Researcher: The binder covers a largely helical surface of dephospho-CoA kinase from Heliobacteriaceae, where an aromatic patch is bordered by lysines and aspartates.

Target sequence: MTGMKIALTGKMRAGKDTAADYLVNYLGFKRFALGDGIRDLCSQLFPGADANGKPRTLYQNVGEAMRKIESDVWINHLLRRIDEETRHDDNIVVTDIRQWDEYFSMMDNGFLIGRVNASEITRIRRMKALGDQVNVNRIRHKTEKVVDKLFVDFEIENEGSVKEMYRQMDQVLINLTKKVA

Starting minibinder: MSEEAFERLLDKLRRAAEGGSPFPPSPAALKKGMKIFRIMLELKKQLKDPDLSPEEREEIEEGVAAAKKVLLKYFRPHFEEIGEAEQFERILDA

How do they meet?

Modeller: Every structure and binding outcome here is a computational prediction, not a measurement. The binder has 94 residues, so higher numbers always belong to the target. Its second and third helices cover Trp100, Phe104, Met107 and Phe151, with Asp108, Asp153, Lys142, Lys145 and Lys149 nearby. Each mutant is compared with the template, the best design so far.

Researcher: What does Tyr74Arg do?

Modeller: Predicted affinity is much higher, and this becomes the template. On helix 3, the tyrosine merely rests against the target's Asp108, whereas arginine forms a salt bridge with it. That charge pairing probably drives the gain, although polar contacts also shift elsewhere.

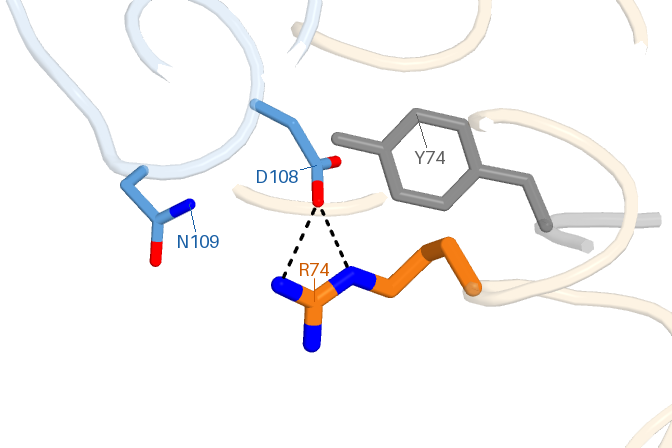
Tyr74Arg beside target Asp108 and Asn109, with the old side chain gray, the new one orange and target residues blue. The close-ups each come from a single predicted structure, whose polar contacts are dashed; the description keeps to bonds found in a majority of the models.

Researcher: And Glu56Asp, on the same helix?

Modeller: It comes out ahead in the prediction and is kept. The template's glutamate has no stable partner, while aspartate lies against the target's Lys149 and forms a salt bridge. The shorter side chain seems to position the same charge better.

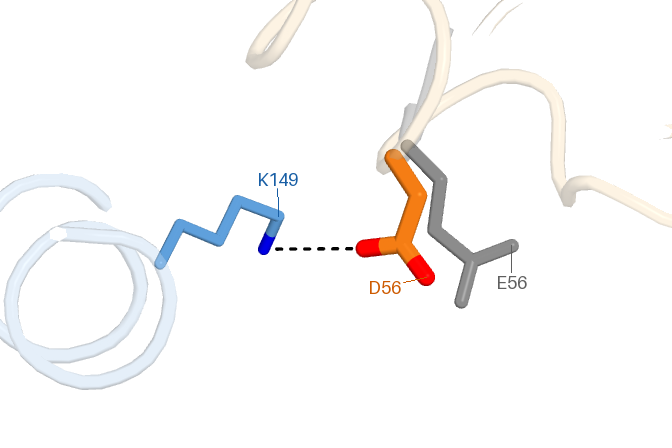
Glu56Asp with target Lys149.

Researcher: What about Lys32Ala/Ile39Val/Glu42Lys/Glu59Ile?

Modeller: The set is computed to be favorable and joins the template. Ile59 trades a hydrogen bond to the target's Trp100 for packing against it, while keeping the backbone hydrogen bond and contact with Val146. On helix 2, Ala32 still touches Asp108, Val39 covers less of the patch, and Lys42 stays against Phe151. A nonpolar residue plausibly suits position 59, but no single mutation can take the credit.

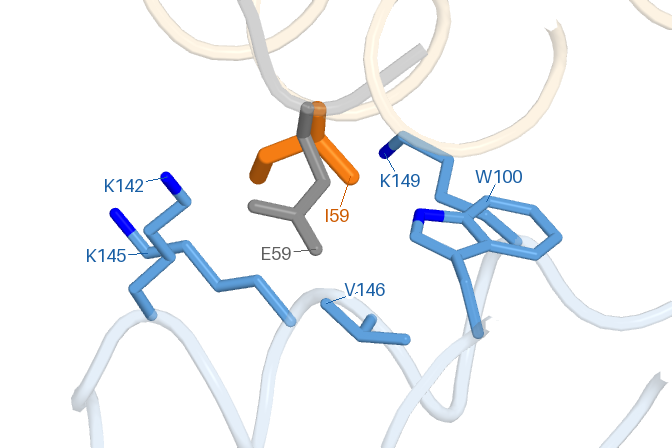
Glu59Ile among target Trp100, Lys142, Val146 and Lys149.

Researcher: How does Lys42Arg/Glu55Ile/Glu58Arg/Glu62Asp fare?

Modeller: Predicted affinity is about the same, so the template stays. Arg42 maintains contact with the target's Phe151, but helix 3 loses salt bridges to Lys142 and Lys145, and Arg58 puts a like charge near Lys142. The contacts don't explain why this is tolerated.

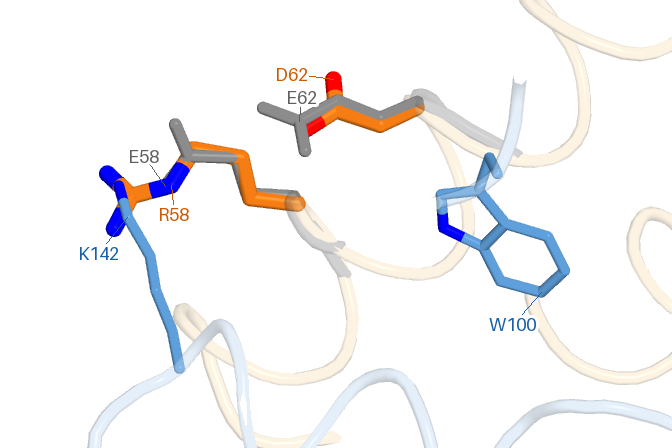
Glu62Asp and Glu58Arg with target Trp100 and Lys142.

Researcher: And Ala32Gln/Lys42Gly/Leu43Tyr/Ala67Gly?

Modeller: It comes out level in the prediction and is not kept. Tyr43 retains the leucine's contacts and adds hydrogen bonds to the target backbone at Lys149 and Phe151, while the glycines nearly lose touch with Phe151 and Phe104. Gains and losses may cancel.

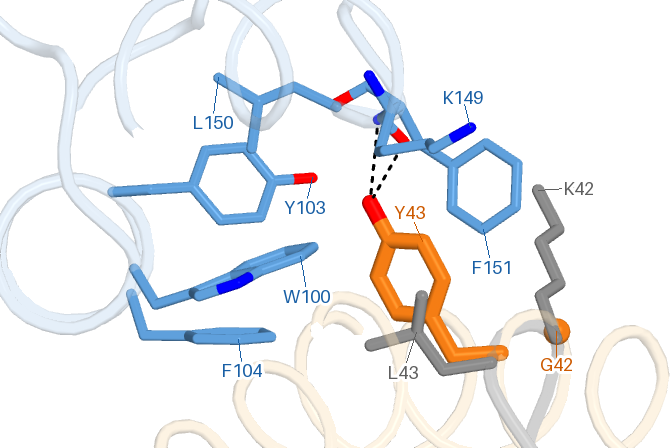
Leu43Tyr and Lys42Gly near target Trp100, Lys149 and Phe151.

Researcher: What does Glu58Arg do alone?

Modeller: It is computed to be neutral, and Glu58 stays. The salt bridge to the target's Lys142 disappears and arginine finds no lasting partner. That bridge looks dispensable, perhaps because exposed charges are already well solvated.

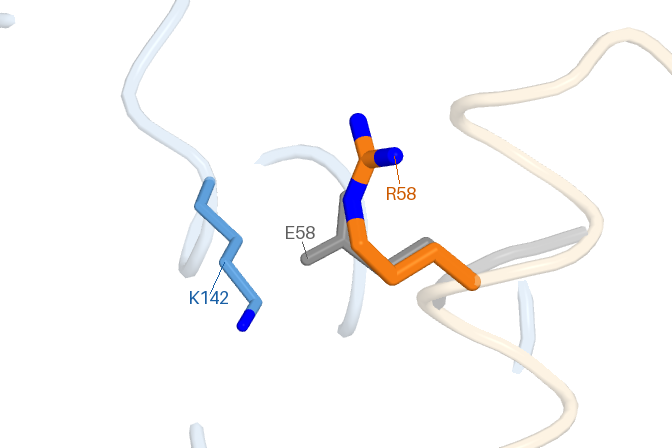
Glu58Arg with target Lys142.

Researcher: What about Ile59Glu/Gly63Ala/Lys69Arg/Val70Ala?

Modeller: Predicted affinity is lower. Position 59 stops packing against the target's Trp100 and Val146 and loses its backbone hydrogen bond, and Ala70 hardly reaches Phe104. Ala63 now meets Trp100 and Arg69 pairs with Asp101. Lost nonpolar contact or crowding at 63 could be responsible, but the effects aren't separated.

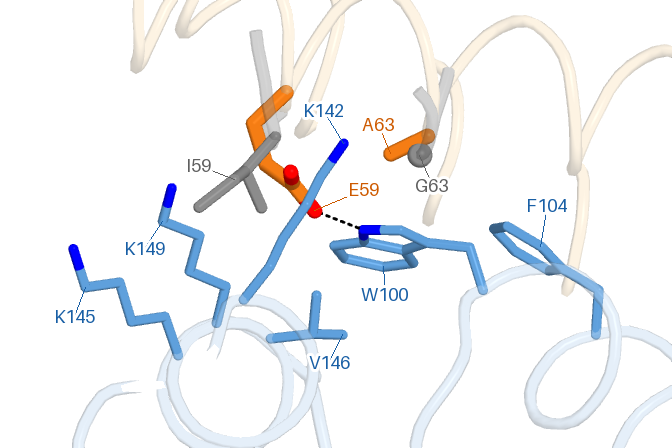
Ile59Glu and Gly63Ala near target Trp100, Phe104, Val146 and Lys149.

Researcher: And Gly63Lys?

Modeller: It comes out far behind in the prediction. Glycine, in the middle of helix 3, only grazes the target's Trp100 and Phe104. Lysine presses on Trp100, and Ile59 loses its backbone hydrogen bond to that residue. The helix probably needs the room glycine leaves to sit close to the rings.

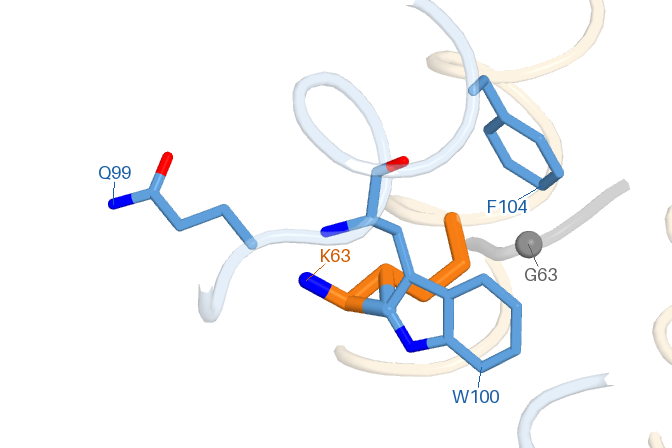
Gly63Lys with target Gln99, Trp100 and Phe104.

Researcher: How about Phe6Leu?

Modeller: Predicted affinity is essentially unchanged, and the template stands. Neither side chain at this helix 1 position makes a persistent contact with the target.

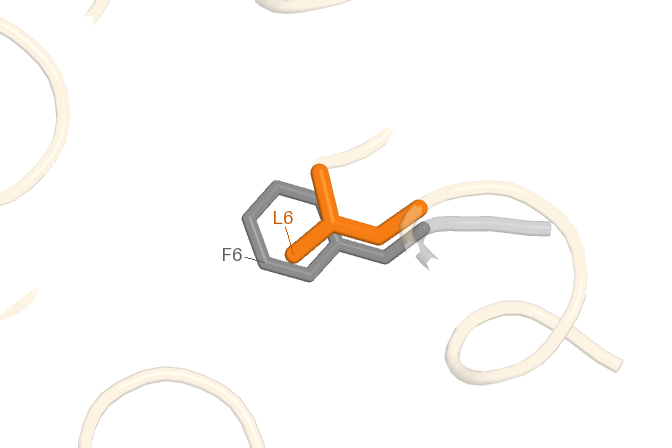
Phe6Leu, with no target residue close enough to draw.

Researcher: What happens with Ala32Val/Val39Phe/Ile59Arg/Glu62Arg?

Modeller: It is computed to be strongly unfavorable. Phe39 reaches more of the aromatic patch, but Arg59 sits near the target's Lys145 and no longer packs against Trp100. Arg62 faces Lys142 where a salt bridge used to be, and Asp56 loses Lys149. Repulsion from these lysines is a likely contributor, though it isn't isolated.

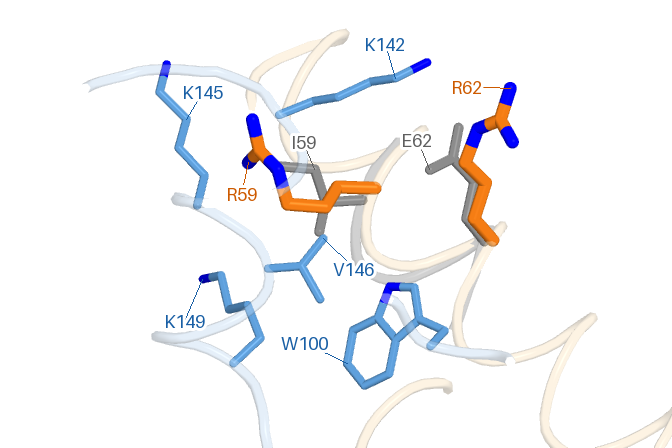
Ile59Arg and Glu62Arg near target Trp100, Lys142 and Lys145.

Researcher: And Val70Leu?

Modeller: It ties with the template in the prediction, so valine stays. Either residue lies against the target's Phe104 and Asp108, suggesting room for a slightly larger aliphatic group but no reward for it.

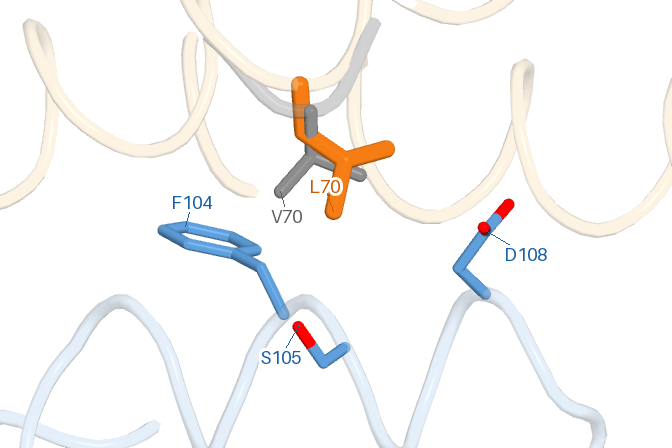
Val70Leu with target Phe104, Ser105 and Asp108.

Researcher: What does Ile59Trp do?

Modeller: Predicted affinity is lower. Tryptophan keeps the backbone hydrogen bond to the target's Trp100 but exchanges packing there for contact with Lys145. The binder's Asp56 and Ile60 stop resting against Lys149, and Glu58 loses its salt bridge. The bulky ring appears to unsettle its neighbours.

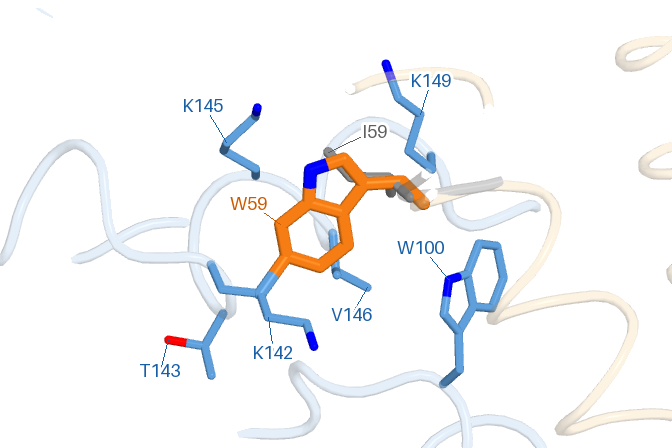
Ile59Trp among target Trp100, Lys142, Lys145, Val146 and Lys149.

Researcher: How does Ala32Thr/Ile59Val/Glu62Asp/Gly63Ile compare?

Modeller: This mutant falls far behind in the prediction. Thr32 and Asp62 preserve the earlier contacts. Ile63 lies on the target's Trp100 and Phe104, while Leu43 and position 59 lose their hold on Trp100, backbone hydrogen bond included. The resemblance to Gly63Lys points to bulk at 63, although the other mutations may contribute.

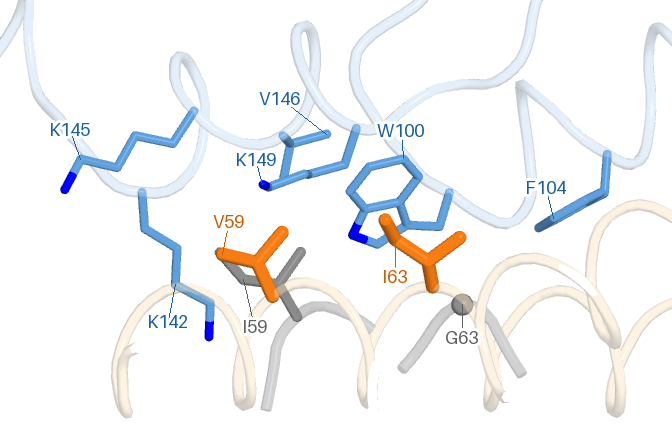
Ile59Val and Gly63Ile near target Trp100, Phe104 and Val146.

Researcher: And Ile36His/Lys42Tyr/Ala67Val/Lys73Tyr?

Modeller: Predicted affinity is much lower. His36 gains a hydrogen bond to the target's Phe104 backbone but brings a polar ring against Phe104 and Met107. Tyr73 gives up the salt bridge to the target's Asp72. Tyr42 and Val67 keep their partners, yet the adjacent Leu43 and Ala66 lose Phe151 and Trp100 respectively. Added bulk may disturb the fit, with no single cause established.

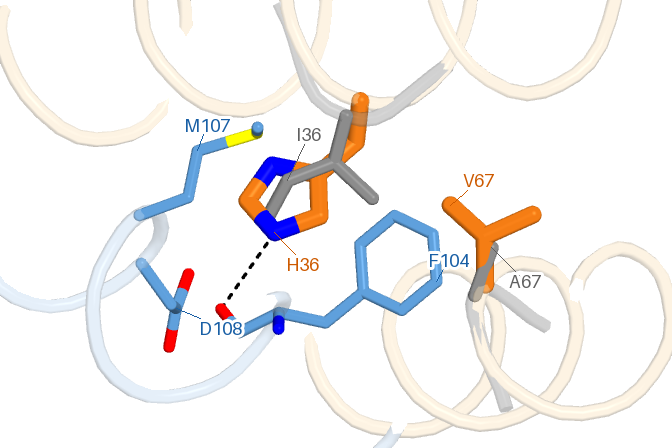
Ile36His and Ala67Val with target Phe104, Met107 and Asp108.

Researcher: What about Glu62Gln?

Modeller: The mutation is computed to be neutral and is not adopted. Glutamine only brushes the target's Trp100 and Lys142, so the glutamate's salt bridge to Lys142 seems to add little.

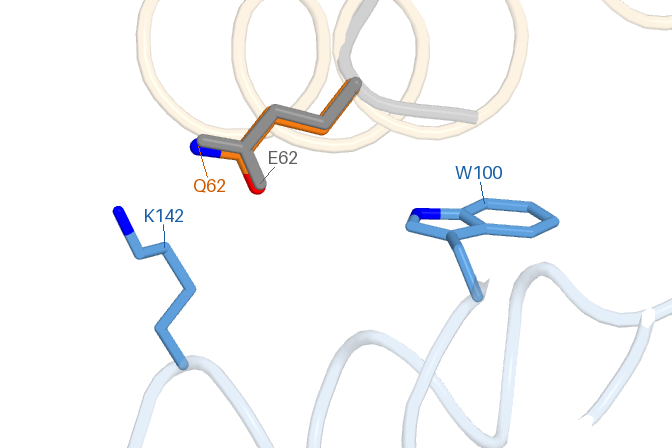
Glu62Gln with target Trp100 and Lys142.

Researcher: And Lys35Asn/Leu43Phe/Ala66Ile/Ala67Leu?

Modeller: Together they are computed to be highly unfavorable. Asn35 loses the salt bridge to the target's Asp153. The enlarged residues at 43, 66 and 67 all touch Phe104, but Ile36 and Val39 lose that ring, and Val39 also loses Phe151. This suggests an overfilled interface that pushes part of helix 2 away.

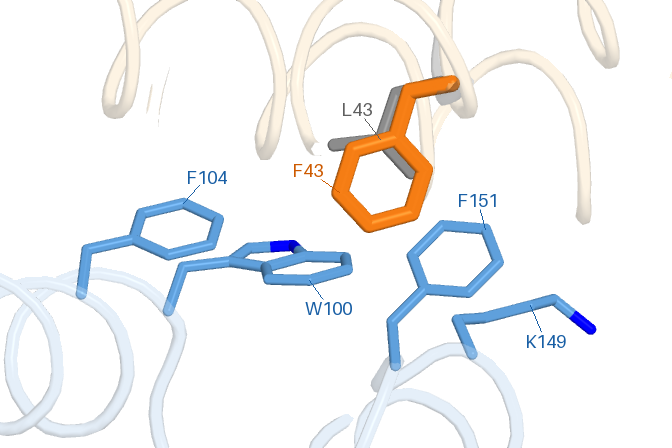
Leu43Phe among target Trp100, Phe104, Lys149 and Phe151.

Researcher: What does Asp56Gln do?

Modeller: Predicted affinity hardly moves, and aspartate stays. Glutamine loses the salt bridge and scarcely reaches the target's Lys149. So that bridge alone cannot explain the gain from Glu56Asp, and the contacts leave the reason open.

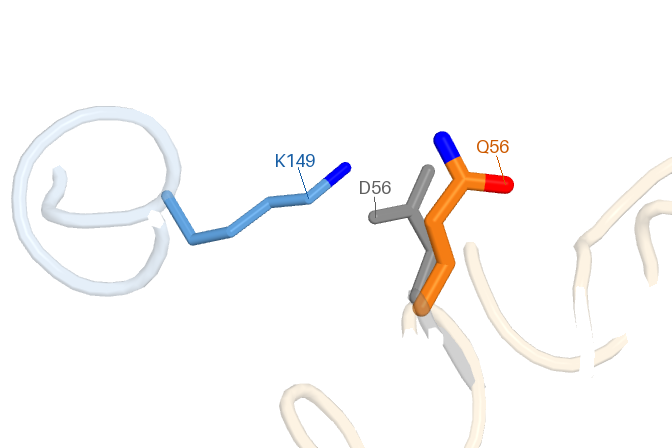
Asp56Gln with target Lys149.

Researcher: How about Ile36Val/Glu58Gln/Ile59Glu/Glu62Asp?

Modeller: It comes out even in the prediction, leaving the template unchanged. Val36 still touches the target's Phe104 and Met107, while the salt bridges to Lys142 go. Glu59 gives up the isoleucine's packing but keeps the backbone hydrogen bond to Trp100 and pairs with Lys149, which may compensate. Position 59 apparently need not be nonpolar.

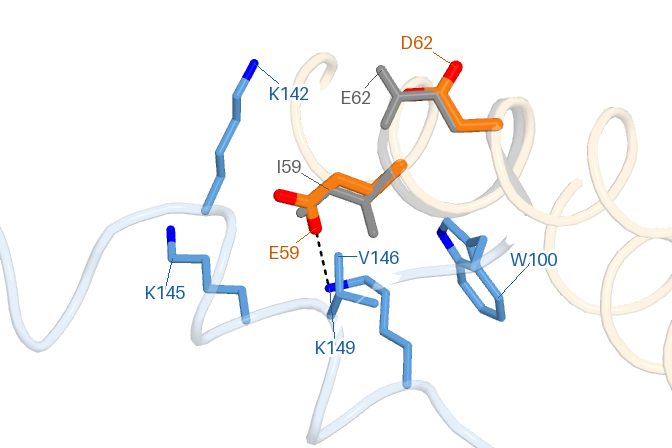
Ile59Glu and Glu62Asp near target Trp100, Lys142 and Lys149.

Researcher: Which design is best overall?

Modeller: The one carrying Lys32Ala/Ile39Val/Glu42Lys/Glu56Asp/Glu59Ile/Tyr74Arg. Its predicted affinity is much higher than the starting design's, and its interface is modelled with confidence.

Final sequence: MSEEAFERLLDKLRRAAEGGSPFPPSPAALKAGMKIFRVMLKLKKQLKDPDLSPEDREIIEEGVAAAKKVLLKRFRPHFEEIGEAEQFERILDA

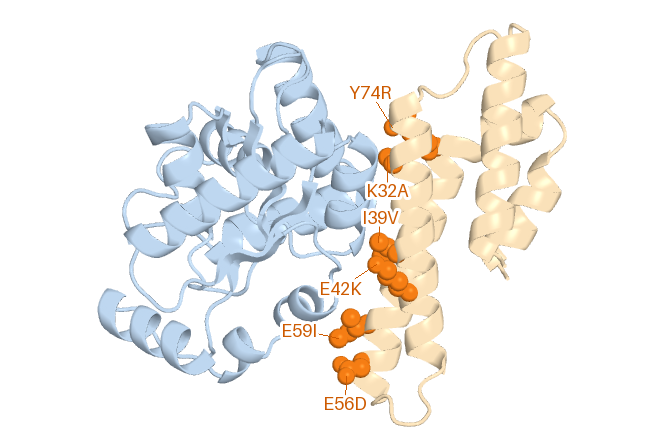
The whole final complex, with the target pale blue, the binder pale orange and side chains that differ from the start as orange spheres.

Researcher: What does this target want from a binder?

Modeller: The predictions favor a close fit over the target's Trp100, Phe104, Met107 and Phe151, made by moderate aliphatic side chains at binder positions 36, 39, 43 and 70, small ones at 66 and 67, and glycine at 63. Tyrosine at 43 is tolerated in one combination. Isoleucine suits 59, glutamate can serve there too, and every mutant that loses its backbone hydrogen bond to Trp100 falls behind.

Around the edge, they favor arginine at 74 opposite the target's Asp108, and aspartate or glutamine at 56. Lys35 and Lys73 pair with the target's Asp153 and Asp72, though their value is never isolated, while the salt bridges from 55, 58 and 62 look optional. The predictions argue against bulk at 63, tryptophan at 59, enlarging several central residues at once, and placing positive charges at both 59 and 62 beside the target's lysines.